Side-chain changes in a minibinder for a NUDIX hydrolase

The target is a NUDIX hydrolase from Nonomuraea.

Target sequence: MSTPEPFRPHVGVHLILIEAGRVLLLLRANTGFADGSWSVPGGCLDASETLPEGAAREAREELGIVIDPADLTFAGLCHHADPDGQARIGVFFAATRWVGEPVNAEPAKCDKIDWFALDDLPDDVVTYIRTGIDAYQHDQAFSLDGWQAQHIA

Starting binder sequence: SSSSRQSVEYEQKGRRVERPLSPSLSEIDPELLEEAIEILEYQIERFPDQDDEFVQAFRKMIEAFRRMIEELRS

Here is the predicted structure of the unmutated complex.
Amino acid sequence: MSTPEPFRPHVGVHLILIEAGRVLLLLRANTGFADGSWSVPGGCLDASETLPEGAAREAREELGIVIDPADLTFAGLCHHADPDGQARIGVFFAATRWVGEPVNAEPAKCDKIDWFALDDLPDDVVTYIRTGIDAYQHDQAFSLDGWQAQHIA
Amino acid sequence: SSSSRQSVEYEQKGRRVERPLSPSLSEIDPELLEEAIEILEYQIERFPDQDDEFVQAFRKMIEAFRRMIEELRS
């Protein structure tokens, strides 16, 4: 017997992989959300894992690389709203070292991966992902995205 | 003038660019911060080693969120 489930935001983990001032992005395809826009590696948190464990798992699944959770740095938390109003919490981790060379290991949901200079990101990055990267660059531990869409400028 | 928006400034091809990060603190719904705290507290409980550096980072985040909530209420 279970108690009524309260509304809870979905939790995602996101990786800011840095090499020589560049960040690794992936071009979303066939995911049903923001397809055709750039994002970072990441995905939904498994109910049985910690946040850094989930980030390391996503790196292996999506890029074929191994990141020791001890080599991840907490990079911030973005509490964001999707256009359909679903609240989500995105937790970002940064890493500068890993084992292996990143490849597109999930081509059914990703058209390509590529490196972009942090000061020259593409225009079509998923908005909360750009918010999370920008917050990381400015040492902001918390950010919001998508809530201001209810207040048309 | 004390009401400020969080923003990020970075250089793009030699030019400084400023983007809003989030609404100002005076516009944050405290419930959003409380939800983040609940997620972080749940995550802390799952670590077998409470001296783990991530546990310490999450606690610092929770402290920051609580201070933000206090500021919004004062």

All structures and binding effects described here are computed predictions, not measurements.

The starting binder serves as the reference for the first candidate, V8I/L21W/L32R. V8 has no lasting contact with the target, L21 grazes its Q140, and L32, in the binder's first helix, rests against its H79 and W147. With these changes, the binder is expected to bind far less tightly, and no reliable bound arrangement emerges. A charged arginine may suit those two rings less well than leucine, but the three effects cannot be separated.

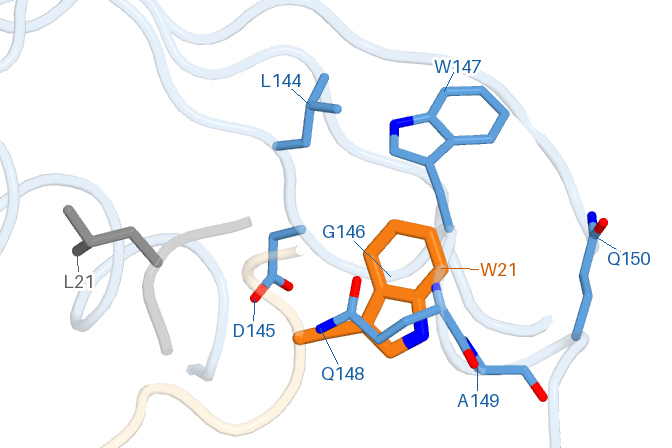
L21W, overlaid on the reference's pose near the target's L144 through Q150, with the old side chain gray, the new one orange and target residues blue. In every panel, a dashed line is a polar contact in that particular model; the text follows the consensus of the predictions, so the two can differ.

E27Q removes the charge from a binder loop residue that has no regular partner on the target. Predicted binding deteriorates sharply, and the binder can no longer be placed with confidence. The contacts do not explain this.

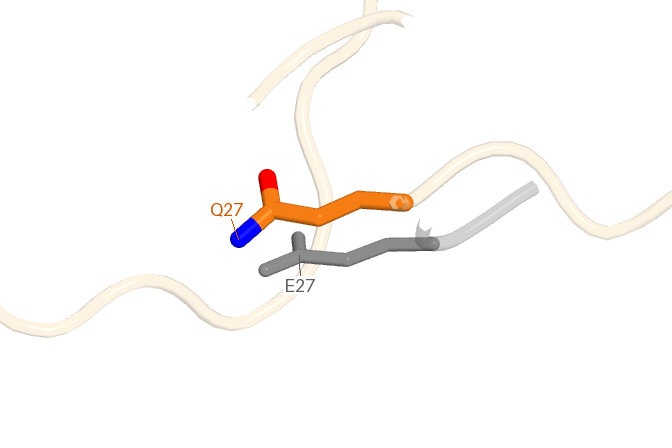
E27Q, with no target residue close enough to draw.

F47M/F54L/F58Y alters three phenylalanines. F47, in a loop, lies against the target's T50 and P52. In the second helix, F54 meets the target's P52, L72, F74 and F93, and F58 its L51 and F74. The combination is predicted to hurt binding badly, leaving the complex uncertain. Losing two rings and adding a hydroxyl to the third probably spoils the fit to this largely nonpolar patch.

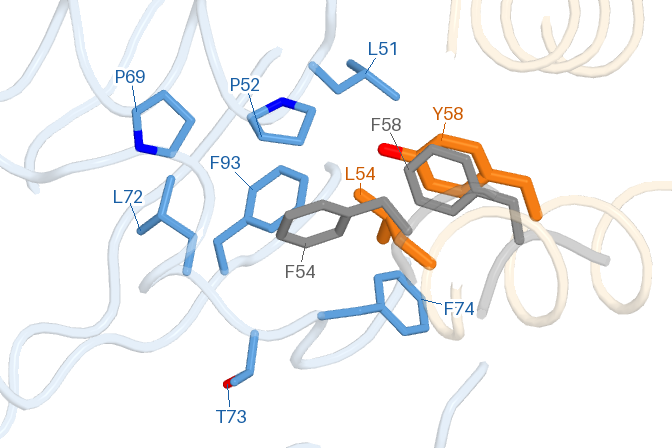
F54L and F58Y near the target's L51, P52, L72, F74 and F93.

Q6E/L21Y/F47L changes a strand residue with no settled contact, the leucine that brushes the target's Q140, and the ring over its T50 and P52. This candidate is likely much looser than the reference and has no dependable docking position. Leucine may cover the proline less well than a flat ring, though the added charge or the tyrosine could also be responsible.

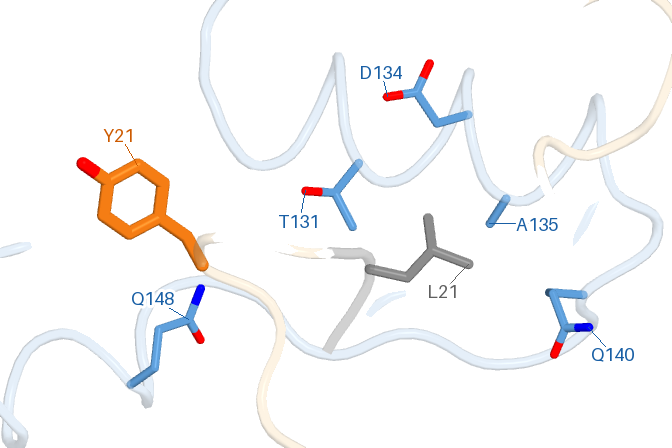
L21Y, overlaid on the reference's pose near the target's T131, D134, A135, Q140 and Q148.

Q6N/F47L/F54M shortens the noncontacting Q6 and replaces both rings that touch the target's P52. This form is modelled to grip the target far less tightly, again without a trustworthy placement. The new side chains remain nonpolar at 47 and 54, which hints that the patch needs aromatic shape as well as hydrophobicity, although neither change is tested alone.

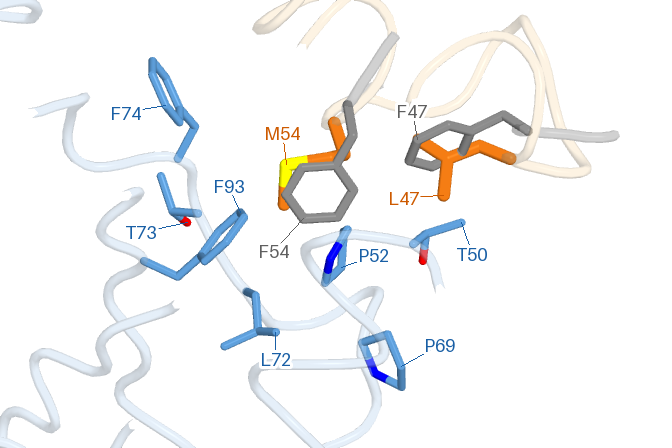
F54M and F47L near the target's T50, P52, L72, F74 and F93.

F65M replaces a second-helix ring that leans on the target's F142. Engagement with the target is predicted to fade. M65 still reaches F142, but the binder settles differently: its Q43 loses hydrogen bonds to the target's E49 and L51 backbone, while its Q12 gains one to the target's D123. A flexible methionine probably steadies this spot less well than a ring.

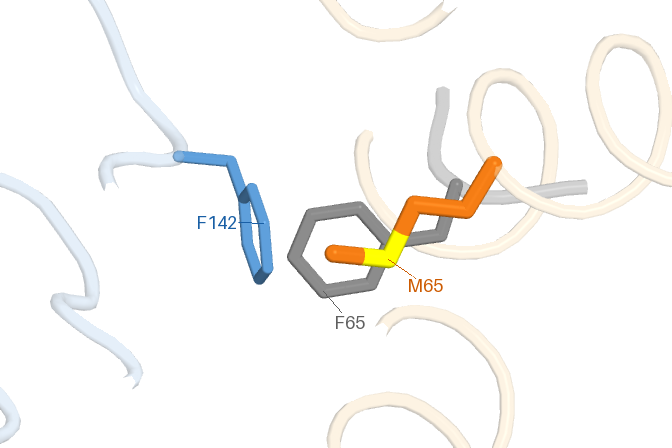
F65M beside the target's F142.

I39F enlarges a first-helix residue that touches the target's V11 and I89. With I39F, the binder is expected to bind far more tightly. The ring keeps both partners and adds the target's F7, L51, L77 and V91, apparently filling a nonpolar pocket that isoleucine only partly occupies. The binder's Q43 gives up its bonds to the target's backbone, while its R46 gains one at E49. This candidate becomes the reference.

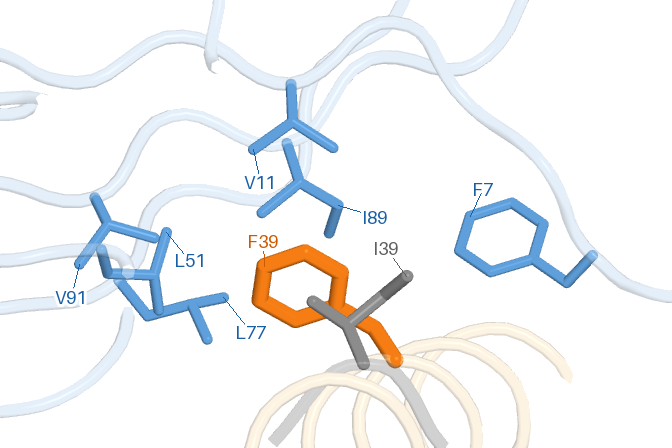
I39F among the target's F7, V11, L51, L77, I89 and V91.

E35D/F54Y/F65Q acts on both helices. E35 lies against the target's F7 and H79 and hydrogen-bonds to the histidine, F54 sits in the patch around its F74, and F65 meets its F142. Computed binding deteriorates greatly, with no credible arrangement of the complex. Aspartate may fall short of H79, and the other changes bring polar groups to nonpolar contacts. Any of these could contribute.

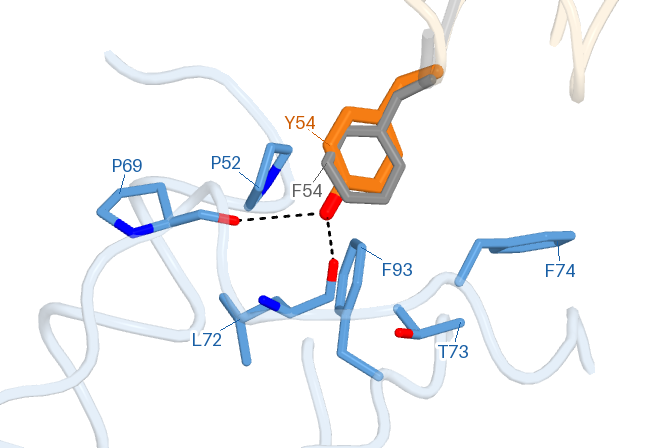
F54Y near the target's P52, L72, F74 and F93.

E35I changes only the glutamate that meets the target's F7 and H79. It is predicted to hurt binding severely, and the binder's position becomes uncertain. Isoleucine cannot form the hydrogen bond to H79. Taken with the aspartate candidate, this suggests that the site needs both reach and a polar tip.

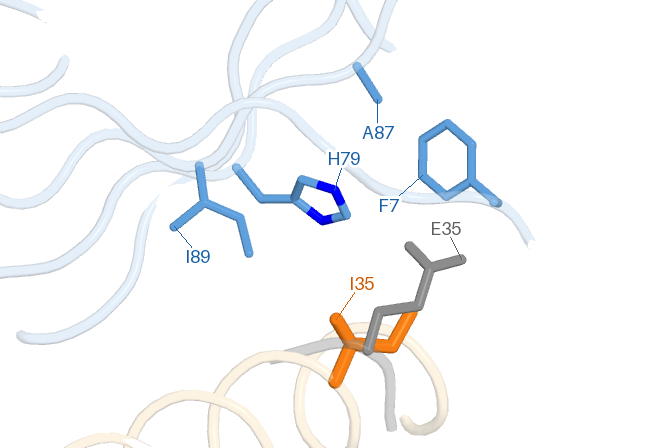
E35I near the target's F7, H79, A87 and I89.

V8L/K13W/F47T involves a strand valine that now skims the target's A141, a loop lysine against its D71, and the ring over its T50 and P52. The candidate is likely far looser than the reference. L8 has no lasting partner, W13 only grazes the target's L118 and Y136, and T47 retains a faint contact with its T50. The binder moves, and its R19 loses hydrogen bonds to the target's F74 and A75 backbone. Removing a positive charge beside an aspartate and uncovering the proline are both plausible costs.

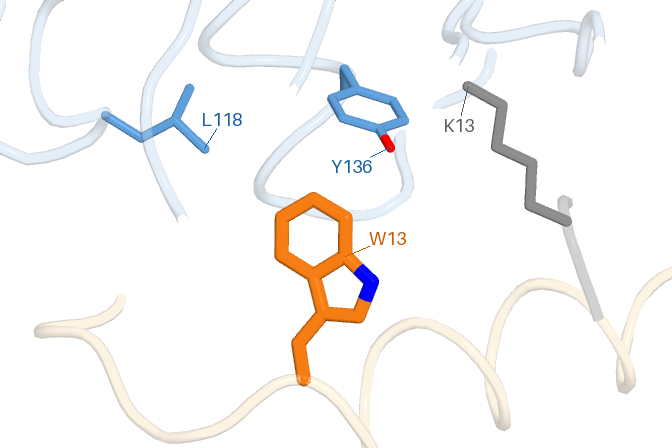
K13W near the target's L118 and Y136, with the reference overlaid on the new pose.

L25E puts an acid in place of a loop leucine that rests on the target's F142 and L144. This form is expected to grip the target less tightly. E25 leaves both partners and only brushes the target's Q140, while the binder repositions and R19 again loses its bonds to F74 and A75. A carboxylate probably favors water over this nonpolar surface.

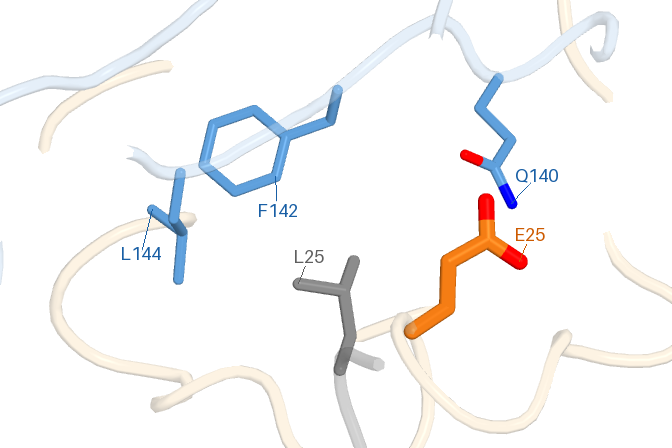
L25E near the target's Q140, F142 and L144.

P20S/P23V/Y42E replaces two prolines in the binder's second strand and a tyrosine in its first helix. P20 touches the target's D139 and Q140 and shares a backbone hydrogen bond with its A141. P23 touches its Q140, and Y42 grazes its R8. Predicted engagement intensifies. S20 keeps the A141 bond and adds a backbone bond with D139 and a hydrogen bond to Q140. V23 lies against the target's F142, and E42 only skims its F7. The binder loses R19's salt bridge to the target's D139 and L21's backbone bond to its F142. Unlike proline, serine has a backbone NH to donate, which may improve pairing with this target loop, but the credit belongs to the set. All three changes join I39F in the new reference.

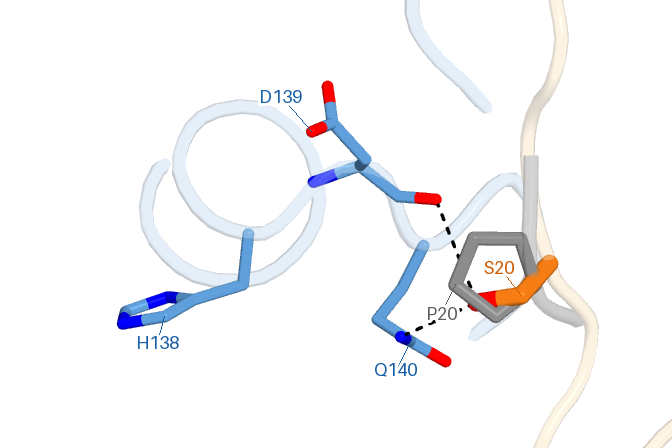
P20S beside the target's H138, D139 and Q140.

S26D adds a charge at a binder loop position with no persistent target contact. With S26D, the binder is expected to bind about as tightly. The aspartate also finds no partner, which probably explains the tolerance. The reference stays as it is.

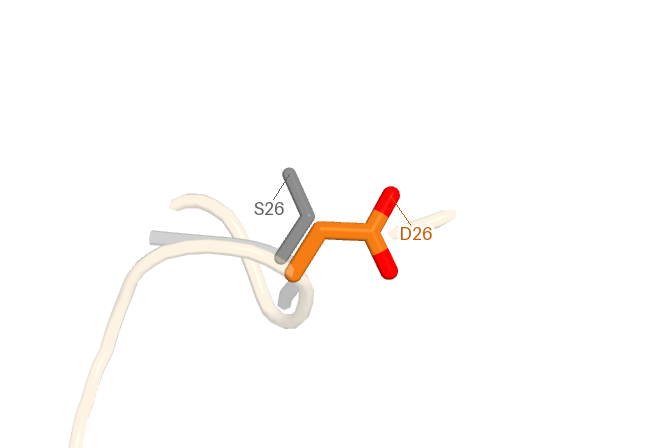
S26D, with no target residue close enough to draw.

D29S removes a charge from another noncontacting residue in that loop. Predicted binding remains comparable. S29 likewise stays clear of the target, and a new contact between the binder's V23 and the target's L144 brings no evident benefit. The change is not kept.

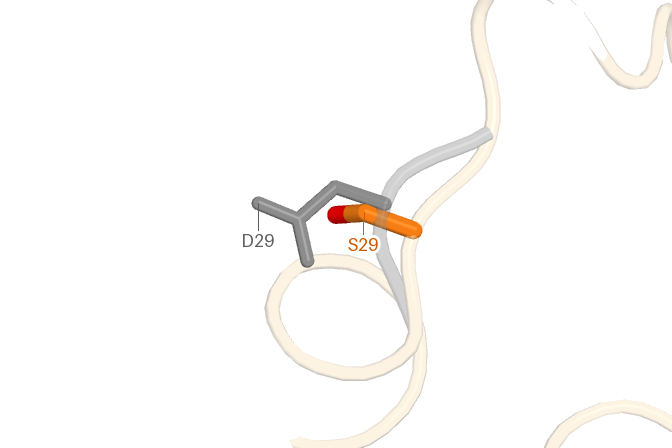
D29S, with no target residue close enough to draw.

M61A trims a second-helix side chain that spans the target's F74 and A141. The change is predicted to hurt binding greatly. A61 reaches only F74, and the binder resettles, with its Q12 and K13 losing hydrogen bonds to the target's F74 and D71 backbone. Methionine's length likely fills a space that holds the helix and the nearby strand in position.

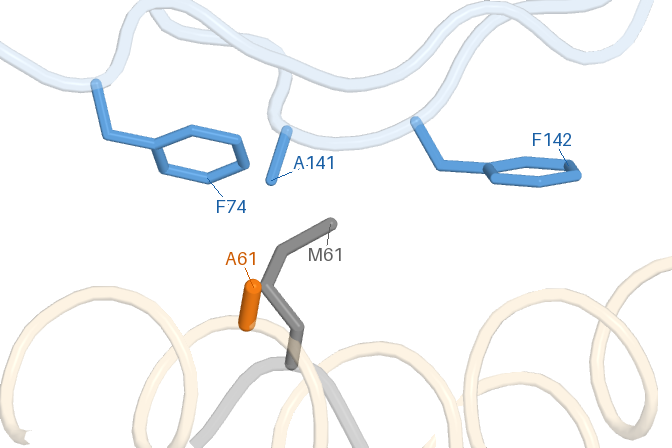
M61A near the target's F74, A141 and F142.

I28Y/L33V/F65R changes a loop isoleucine that touches the target's L144 and two helix residues that lie against its F142. The candidate is likely much looser than the reference, and no reliable complex is obtained. A bulkier residue at 28, a shorter one at 33 and a charged one at 65 could each disturb this nonpolar surface.

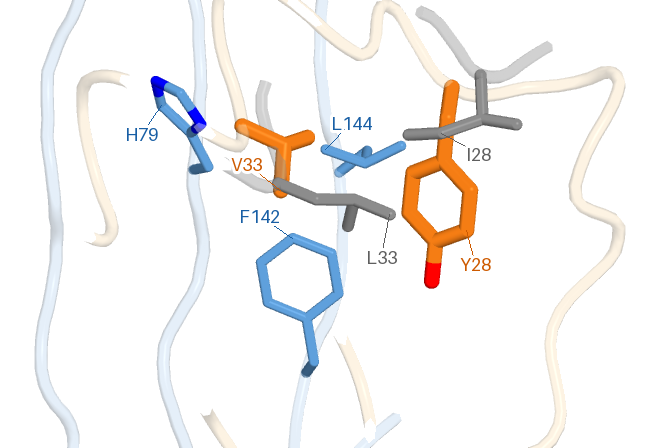
I28Y and L33V, overlaid on the reference's pose near the target's H79, F142 and L144.

The best design overall carries P20S/P23V/I39F/Y42E. It is predicted to bind far more tightly than the starting binder, with a confidently modelled interface.

Final binder sequence: SSSSRQSVEYEQKGRRVERSLSVSLSEIDPELLEEAIEFLEEQIERFPDQDDEFVQAFRKMIEAFRRMIEELRS

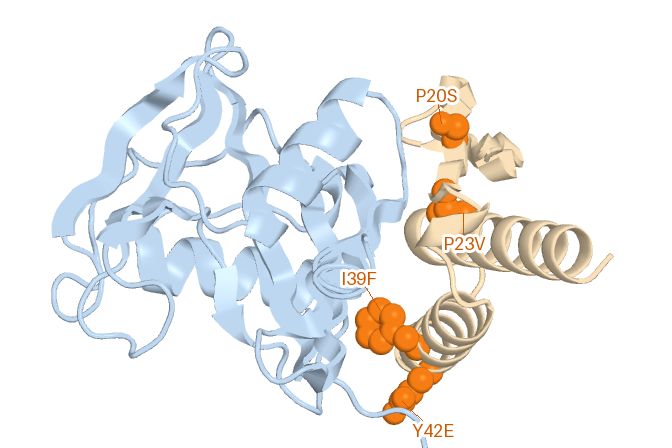
The final complex, with the target pale blue, the binder pale orange and side chains that differ from the start as orange spheres.

The predictions favor a binder that covers three nonpolar regions of this target. The pocket formed by the target's V11, L51, L77, I89 and V91 prefers phenylalanine to isoleucine at binder position 39, the clearest single gain. The patch around the target's P52 and F74 is served by the binder's F47, F54 and F58, whose evidence comes only from combined changes, and by the long side chain of M61. The target's F142 and L144 favor a ring at binder position 65 and leucine at 25, supported by the nonpolar V23, I28 and L33.

Among polar contacts, the predictions favor glutamate at 35 for the target's H79 and, as part of a set, serine at 20 for its D139 to A141 loop. The binder's Q12, K13 and R19 bond to the target's backbone at D71, F74 and A75, and several candidates predicted to be weaker lose some of these bonds. Shrinking the nonpolar anchors or placing charges on them is disfavored. Binder positions 26 and 29 tolerate the changes tried, but E27Q in the starting binder shows that a lack of contacts does not guarantee such freedom.